The starting design is an antibody Fv set against a helical face of acylphosphatase from Psychrosphaera. The structures and outcomes described here are computed predictions, and none comes from an assay.

Target: MKTYKYIVTGKVQGVWFRKNTKQIATQLGMTGYANNLVTGQVKVMATGTDEQHKELKAFLHVGSENAEVQTVDTEEMPQTSFEDFTTG

Starting design: VH: EVKLVESGGGLVQPGGSRKLSCAASGFTFSNYNMAWVRQAPGKGPEWVAFIKSDGSEKYYADTVTGRFTISRENAKNTLYLEMSSLRSEDTAMYYCARYLGGDLPWYFIHYWGQGTSVTVSS VL: DVVMTQTPLSLPVSLGDQASISCRSSQSLLHSNGNTLLHWYLQKPGQSPKLLIYKVSILDSGVPDRFSGSGSGTDFTLKISRVEAEDLGVYFCSQTVQLPYTFGGGTKLEIK

Folding the sequences together gives this model.
Amino acid sequence: MKTYKYIVTGKVQGVWFRKNTKQIATQLGMTGYANNLVTGQVKVMATGTDEQHKELKAFLHVGSENAEVQTVDTEEMPQTSFEDFTTG
Amino acid sequence: EVKLVESGGGLVQPGGSRKLSCAASGFTFSNYNMAWVRQAPGKGPEWVAFIKSDGSEKYYADTVTGRFTISRENAKNTLYLEMSSLRSEDTAMYYCARYLGGDLPWYFIHYWGQGTSVTVSS
Amino acid sequence: DVVMTQTPLSLPVSLGDQASISCRSSQSLLHSNGNTLLHWYLQKPGQSPKLLIYKVSILDSGVPDRFSGSGSGTDFTLKISRVEAEDLGVYFCSQTVQLPYTFGGGTKLEIK
Repeated sequence: MKTYKYIVTGKVQGVWFRKNTKQIATQLGMTGYANNLVTGQVKVMATGTDEQHKELKAFLHVGSENAEVQTVDTEEMPQTSFEDFTTG
Repeated sequence: EVKLVESGGGLVQPGGSRKLSCAASGFTFSNYNMAWVRQAPGKGPEWVAFIKSDGSEKYYADTVTGRFTISRENAKNTLYLEMSSLRSEDTAMYYCARYLGGDLPWYFIHYWGQGTSVTVSS
Repeated sequence: DVVMTQTPLSLPVSLGDQASISCRSSQSLLHSNGNTLLHWYLQKPGQSPKLLIYKVSILDSGVPDRFSGSGSGTDFTLKISRVEAEDLGVYFCSQTVQLPYTFGGGTKLEIK
């Protein structure tokens, strides 16, 4: 189990991106959160297996139907336990 | 580990029928849209059929419409392709294909199965 | 249908060479949502295809950074900066802008 921070840049707020991220992360069995930042980015913190992170990262680069993702900046974080996957 | 294992291929005469199966493991099958993709010897892949995760929508290539039927049994983690009125042009390796989960657009195939060979010859 | 044309059909190389594979589409692969939906797959000898690059330039997890993708509109390129033995096989481009989703005919990367 590893925790990663993903900073998603692009047209990613107001397009259901966080809702779809929560749906995918929950279906994968991951925990964490997806939060809007004041910069217009979305910050995703997720804890899961390497395979789960591979699938989540591919989703984050695709995004929701109306999202336009430019970059996904990835940083490994100290392992962190979350109860579920939330949005904010 | 995502695993997709196709079976049911083999030699068949023109006009014959075959039913292919794809056993899925390592993920929650019912959350994923699926497809069949075929590849004739020495050629690029050809998308054949698509089915939504819940089975509610199905799409077919024009080359197979009316002859092939895609289906799934989510309780058994199995994808199917029923093929009828087979022609020599249907000779190919047939792959089970998995997309990203959820309500995502169908942008690309994330995982391919091992493939099962179908040869249509008299 | 969107026709995908790859050149060359065969690309003989020595290990350590740079390699460049072209993919052209019969129409723009820019989707109305702003995404360019061009992807690359590698089929190693005796194996099924595997995703290599999606949305022109994004490497799938675990793909070495010696691979890169570029292009826009109708013209796309896959590059390998230093070819290794594990890179040998057939490379396919693919579009998912419109149904039916289509693939190129492939480029075989092989040793001279």

Numbering runs sequentially along each chain, and residues not marked heavy or light belong to the target. CDR-H3 lays heavy L100, L104, Y107 and F108 over a hydrophobic patch formed by A58, F59 and V62. Nearby, heavy R98 forms a salt bridge with E55 and heavy Y111 hydrogen-bonds to E51, while the light chain reaches K54, A58, H61 and E65. Each variant is compared with the template, the best design so far.

## Variant 1: light 55

Light K55→Y replaces a CDR-L2 lysine that hydrogen-bonds to the backbone of H61. The variant ranks worse. Tyrosine rests against V62, which apparently does not repay the lost bond.

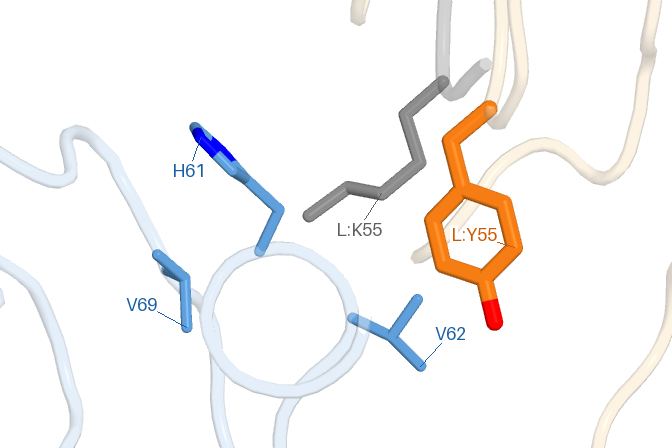
Light K55→Y near H61, V62 and V69, with the old side chain gray, the new one orange and target residues blue. The close-ups each come from a single predicted structure, whose polar contacts are dashed; the description keeps to bonds found in a majority of the models.

## Variant 2: heavy 31, 105, 107; light 58

Heavy N31→L, P105→N and Y107→F alter residues that touch Q27, graze G63 and cover V62, respectively, while light I58→S shortens a neighbor of H61. The set is predicted to be strongly deleterious. No reliable pose emerges, so contacts cannot explain the drop.

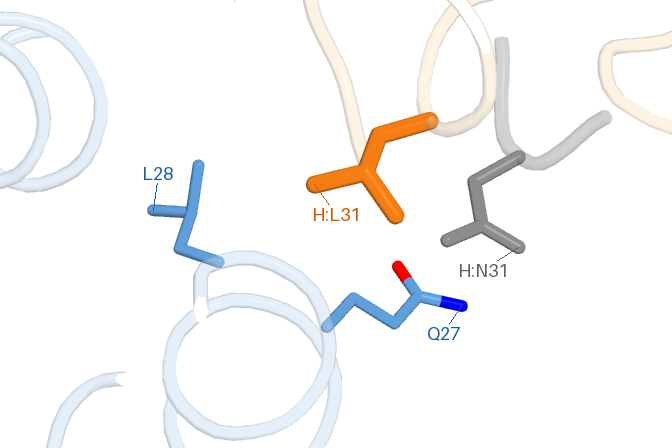
Heavy N31→L beside Q27 and L28.

## Variant 3: light 60

Light D60→Q neutralizes the CDR-L2 aspartate that forms a salt bridge with K54. This is expected to reduce affinity. Glutamine only brushes K54 and A58, probably too little to replace the charge pair.

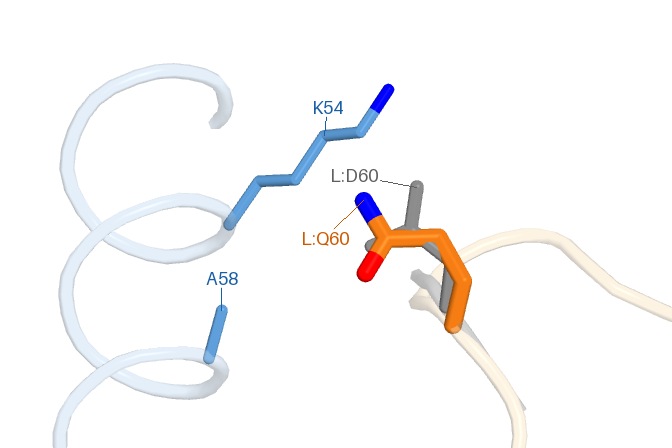
Light D60→Q with K54 and A58.

## Variant 4: heavy 101, 107, 110; light 98

In CDR-H3, heavy G101→L, Y107→P and H110→F change residues that skim I24, lie on V62 and meet E55, respectively. Light Q98→N changes one with no lasting contact. The variant ranks better and becomes the template.

Heavy L101 now nestles against I24, Q27 and L28, and heavy F110 spans K54, E55 and A58. Heavy P107 and light N98 make no stable contact. Elsewhere, heavy Y32 and L100 reach E55 and light K55 reaches V62, while heavy N31 loosens from Q27. Burying more nonpolar surface, including the stems of charged side chains, plausibly helps, though this variant isolates no substitution.

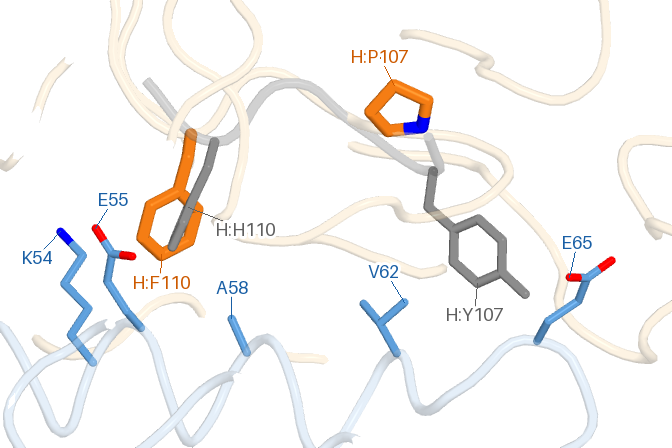
Heavy H110→F and Y107→P with K54, E55, A58, V62 and E65.

## Variant 5: heavy 100, 111; light 54, 61

Heavy L100→R and light Y54→D put charges into side chains flanking A58. Heavy Y111→W removes a hydrogen-bond partner of E51, and light S61→M enlarges a neighbor of K54. The result is far inferior by the score, with no dependable pose. Burying charge beside the hydrophobic patch is one possible cause.

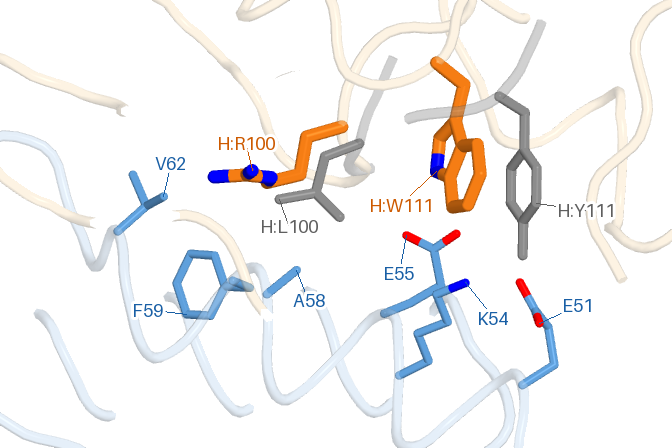
Heavy L100→R and Y111→W among E51, K54, E55, A58, F59 and V62.

## Variant 6: heavy 31, 104, 111; light 61

Heavy N31→T alters a faint contact with Q27, heavy L104→M a contact with F59 and V62, and heavy Y111→W the bond to E51. Light S61→E adds an acid beside K54. Together they rank worse.

Light E61 gains a salt bridge with K57, but heavy W111 loses the hydrogen bond, heavy M104 keeps only F59, and heavy T31 disengages. Light K55 also leaves V62. The losses seem to outweigh the new charge pair.

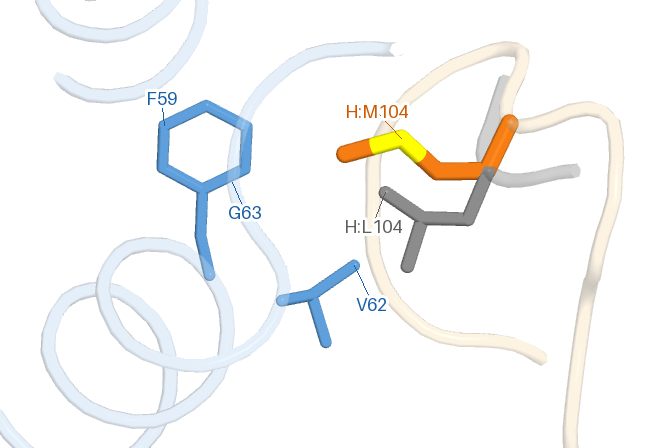
Heavy L104→M near F59, V62 and G63.

## Variant 7: light 37, 60

Light L37→F enlarges a CDR-L1 residue with no regular target contact, and light D60→Q again removes the salt bridge to K54. The pair is expected to enhance affinity and is carried forward.

Light Q60 now lies against K54, while light F37 just reaches V62. Since the glutamine alone ranked worse in the starting design, the difference may come from the phenylalanine or the remodeled CDR-H3. These modest contacts do not settle it.

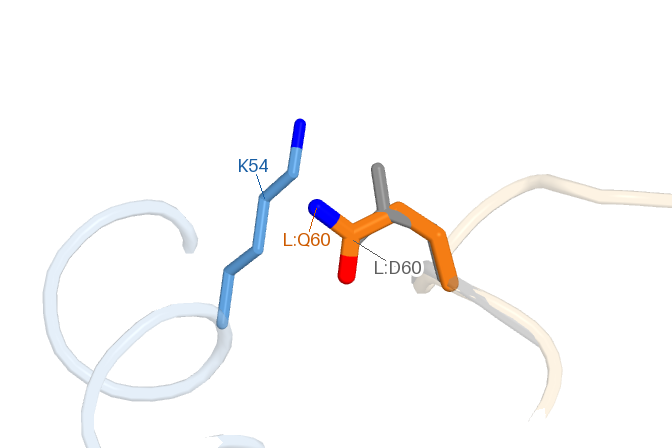
Light D60→Q beside K54.

## Variant 8: heavy 107

Heavy P107→L replaces a proline that makes no consistent contact. The substitution is predicted to be beneficial and joins the template. Leucine itself only grazes V62, but heavy L104 gains contacts with S64 and E65. The benefit may be indirect, with CDR-H3 settling differently once proline no longer constrains its backbone.

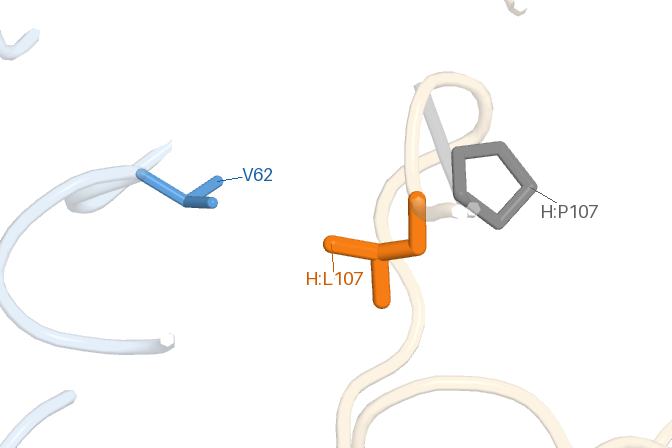
Heavy P107→L near V62.

## Variant 9: heavy 100, 108

Heavy L100→M and F108→L change the side chains covering A58 and V62, respectively. The variant is inferior by the score. Methionine spreads across A58, F59 and V62, but heavy L108 loses hold of the target. The broad aromatic ring may cover V62 better than either flexible replacement.

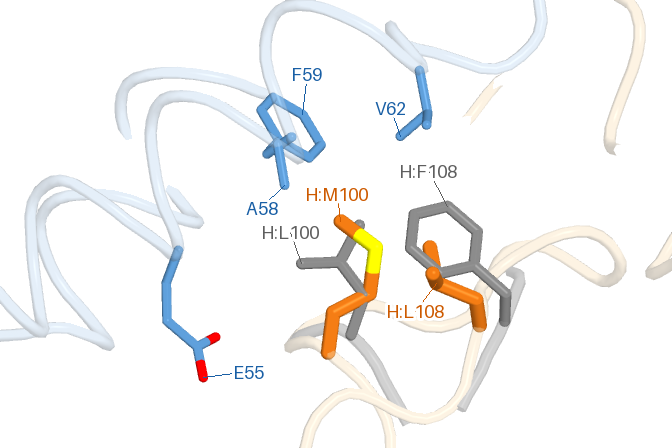
Heavy L100→M and F108→L with E55, A58, F59 and V62.

## Variant 10: heavy 106, 107; light 37, 98

Heavy W106→T and L107→A shrink residues that lean on E65 and brush V62. Light F37→Y and N98→G affect positions without steady contacts in this template. The combination ranks worse. None of the new residues engages the target, and heavy L104 loses S64, although heavy L100 gains V62. The loop may need bulk here to hold its shape.

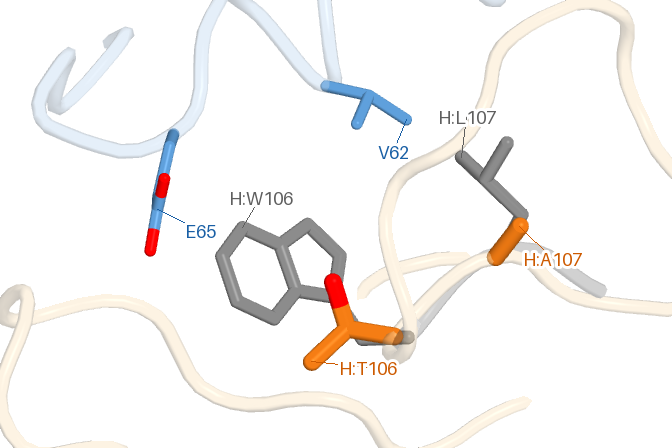
Heavy W106→T and L107→A near V62 and E65.

## Variant 11: heavy 101, 111

Heavy L101→Q makes the residue against I24, Q27 and L28 polar. Heavy Y111→D replaces a tyrosine that now hydrogen-bonds to both E51 and K54. Affinity is expected to fall.

Glutamine bonds to Q27 and, through its backbone, to E55, but gives up L28. Aspartate makes no lasting contact, perhaps being too short or repelled by E51. Either substitution could be responsible.

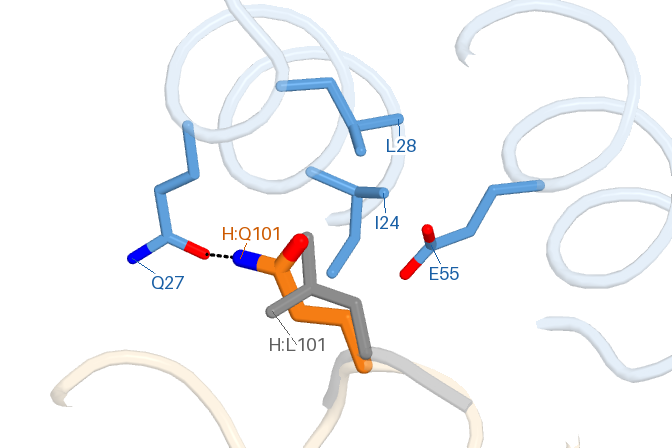
Heavy L101→Q with I24, Q27, L28 and E55.

## Variant 12: heavy 32, 98; light 33, 60

Heavy Y32→M and R98→Y remove a hydrogen bond and a salt bridge to E55. Light N33→V changes a residue skirting E65, A67 and E68, and light Q60→W enlarges one against K54. This ranks far worse, and its placement is uncertain. Depriving E55 of both polar partners is a plausible cause.

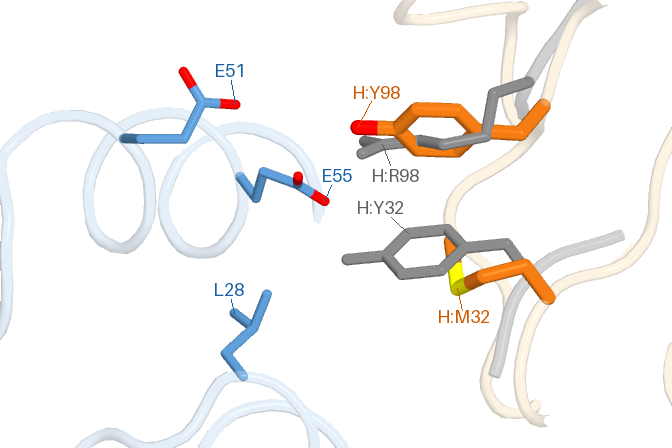
Heavy Y32→M and R98→Y, laid onto the template's pose, with L28, E51 and E55.

## Variant 13: heavy 101, 102

Heavy L101→W enlarges the side chain on I24, Q27 and L28, and heavy G102→E adds charge where glycine skims I24. The pair is predicted to be highly deleterious.

Tryptophan trades L28 for Q23, and glutamate finds no partner. Heavy L104 moves from S64 and E65 to F59, while heavy Y32 loosens against E55. An oversized ring or the loss of a flexible glycine may displace the loop.

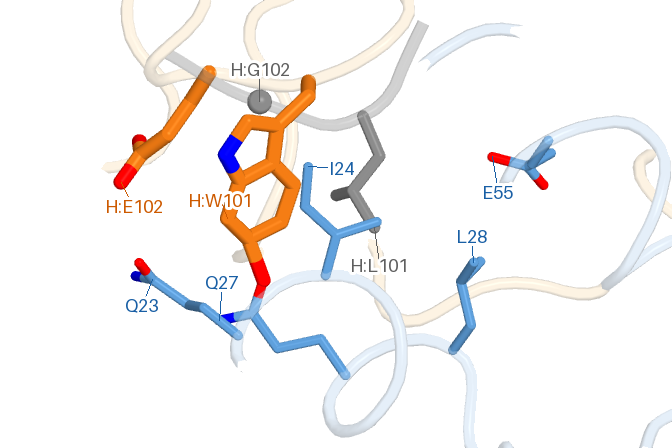
Heavy L101→W and G102→E with Q23, I24, Q27, L28 and E55.

## Variant 14: heavy 101, 104, 106; light 60

Heavy L101→G strips the side chain from I24, Q27 and L28. Heavy L104→S and W106→F shrink two neighbors of E65, and light Q60→L changes one of K54. A large drop in affinity is expected. All four replacements make only glancing contacts, and heavy Y32 loses E55, suggesting that too much buried surface is gone.

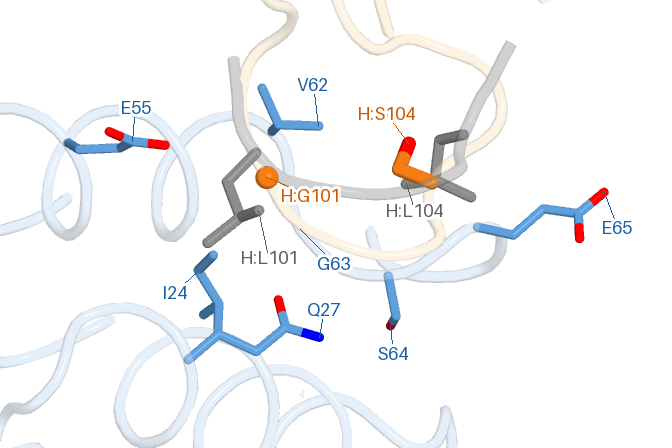
Heavy L101→G and L104→S with I24, Q27, E55 and V62 through E65.

## Variant 15: heavy 101; light 33

Heavy L101→S puts a small polar residue at the I24, Q27 and L28 site, while light N33→L alters a loose contact with E65, A67 and E68. The variant is markedly inferior by the score. Serine hydrogen-bonds to Q27 but leaves I24 and L28, and light L33 stays peripheral. One bond probably cannot replace the hydrophobic fit, though the light substitution may contribute.

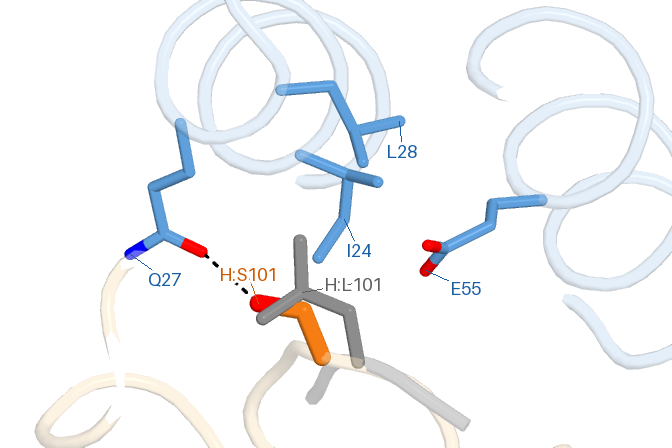
Heavy L101→S with I24, Q27, L28 and E55.

## Variant 16: heavy 98; light 35, 54, 60

Heavy R98→N removes the salt bridge to E55, and light Y54→N takes a framework ring off A58 and H61. Light N35→Y enlarges a residue grazing V62, A67 and V69, and light Q60→D restores the acid beside K54. The set ranks much worse and yields no trustworthy pose. Losing two central contacts could explain this, as could crowding by the new tyrosine.

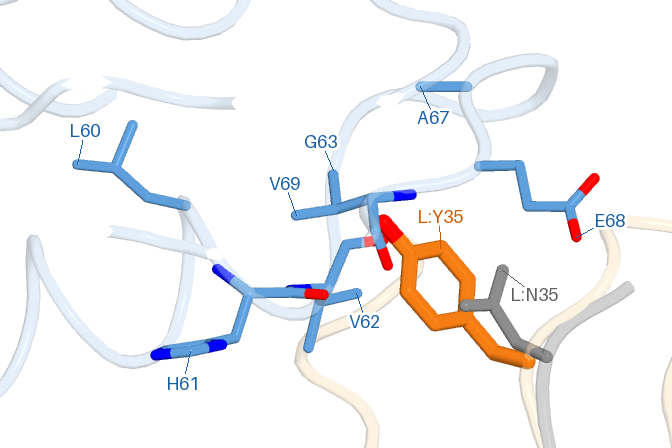
Light N35→Y, laid onto the template's pose, near L60 through G63 and A67 through V69.

## Variant 17: heavy 101

Heavy L101→G, this time alone, removes the leucine against I24, Q27 and L28. It is predicted to be deleterious. Glycine only skims I24, E55 and F59. Heavy N31 regains Q27, but heavy Y32 loses its bond to E55 and heavy Y111 loosens against E51. This isolates a contribution from the leucine, which seems both to fill its site and to steady neighboring contacts.

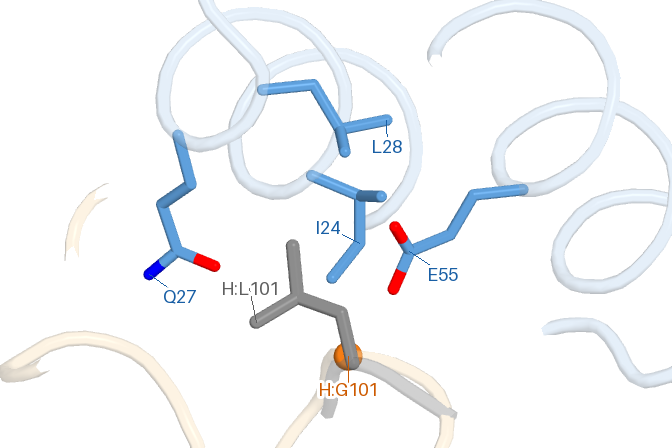
Heavy L101→G with I24, Q27, L28 and E55.

## Variant 18: heavy 104; light 54

Heavy L104→M changes the residue on S64 and E65, and light Y54→A removes the ring over A58 and H61. Predicted affinity falls sharply. Methionine shifts to F59, alanine loses contact, and light Q60 slips off K54. The missing ring may undermine the light chain's footing, but heavy L104→M also appeared in an earlier variant that ranked worse.

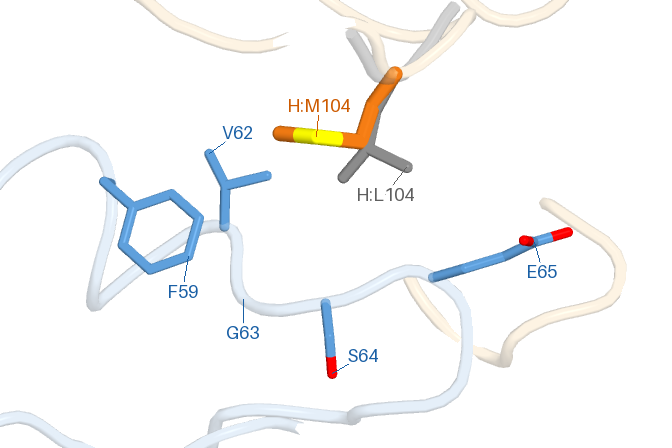
Heavy L104→M with F59 and V62 through E65.

## What the target wants

The best design is variant 8, which ranks far better than the start and has a confidently predicted interface. It carries heavy G101→L, Y107→L and H110→F, with light L37→F, D60→Q and Q98→N.

Final design: VH: EVKLVESGGGLVQPGGSRKLSCAASGFTFSNYNMAWVRQAPGKGPEWVAFIKSDGSEKYYADTVTGRFTISRENAKNTLYLEMSSLRSEDTAMYYCARYLLGDLPWLFIFYWGQGTSVTVSS VL: DVVMTQTPLSLPVSLGDQASISCRSSQSLLHSNGNTFLHWYLQKPGQSPKLLIYKVSILQSGVPDRFSGSGSGTDFTLKISRVEAEDLGVYFCSQTVNLPYTFGGGTKLEIK

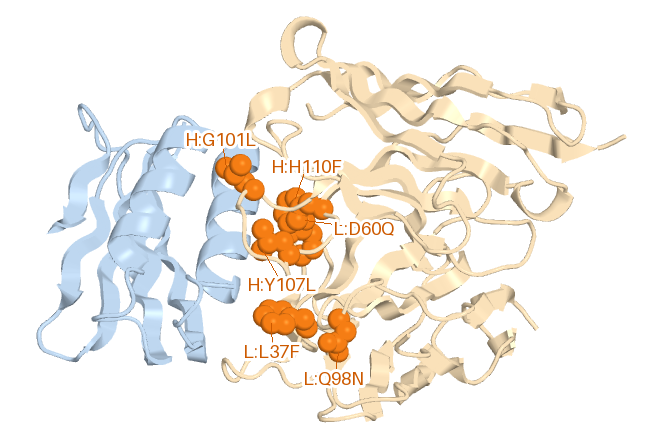
The final complex, with the target pale blue, the binder pale orange and side chains that differ from the start as orange spheres.

The predictions favor broad nonpolar coverage bordered by specific polar bonds. The clearest preferences come from single substitutions: leucine over glycine at heavy 101, against I24, Q27 and L28; leucine over proline at heavy 107; and lysine over tyrosine at light 55, bonding to the H61 backbone.

Combined substitutions suggest keeping heavy L100 on A58, heavy F108 on V62, heavy F110 across K54, E55 and A58, and light Y54 over A58 and H61, with bulky heavy L104 and W106 beside E65. They also favor polar partners for the target's acids: heavy R98 and Y32 for E55, and heavy Y111 for E51. Whether light 60 needs a charge appears to depend on its surroundings.

The predictions argue against charges beside A58, tiny, polar or oversized residues at heavy 101, and giving up established nonpolar contacts for an extra hydrogen bond or salt bridge.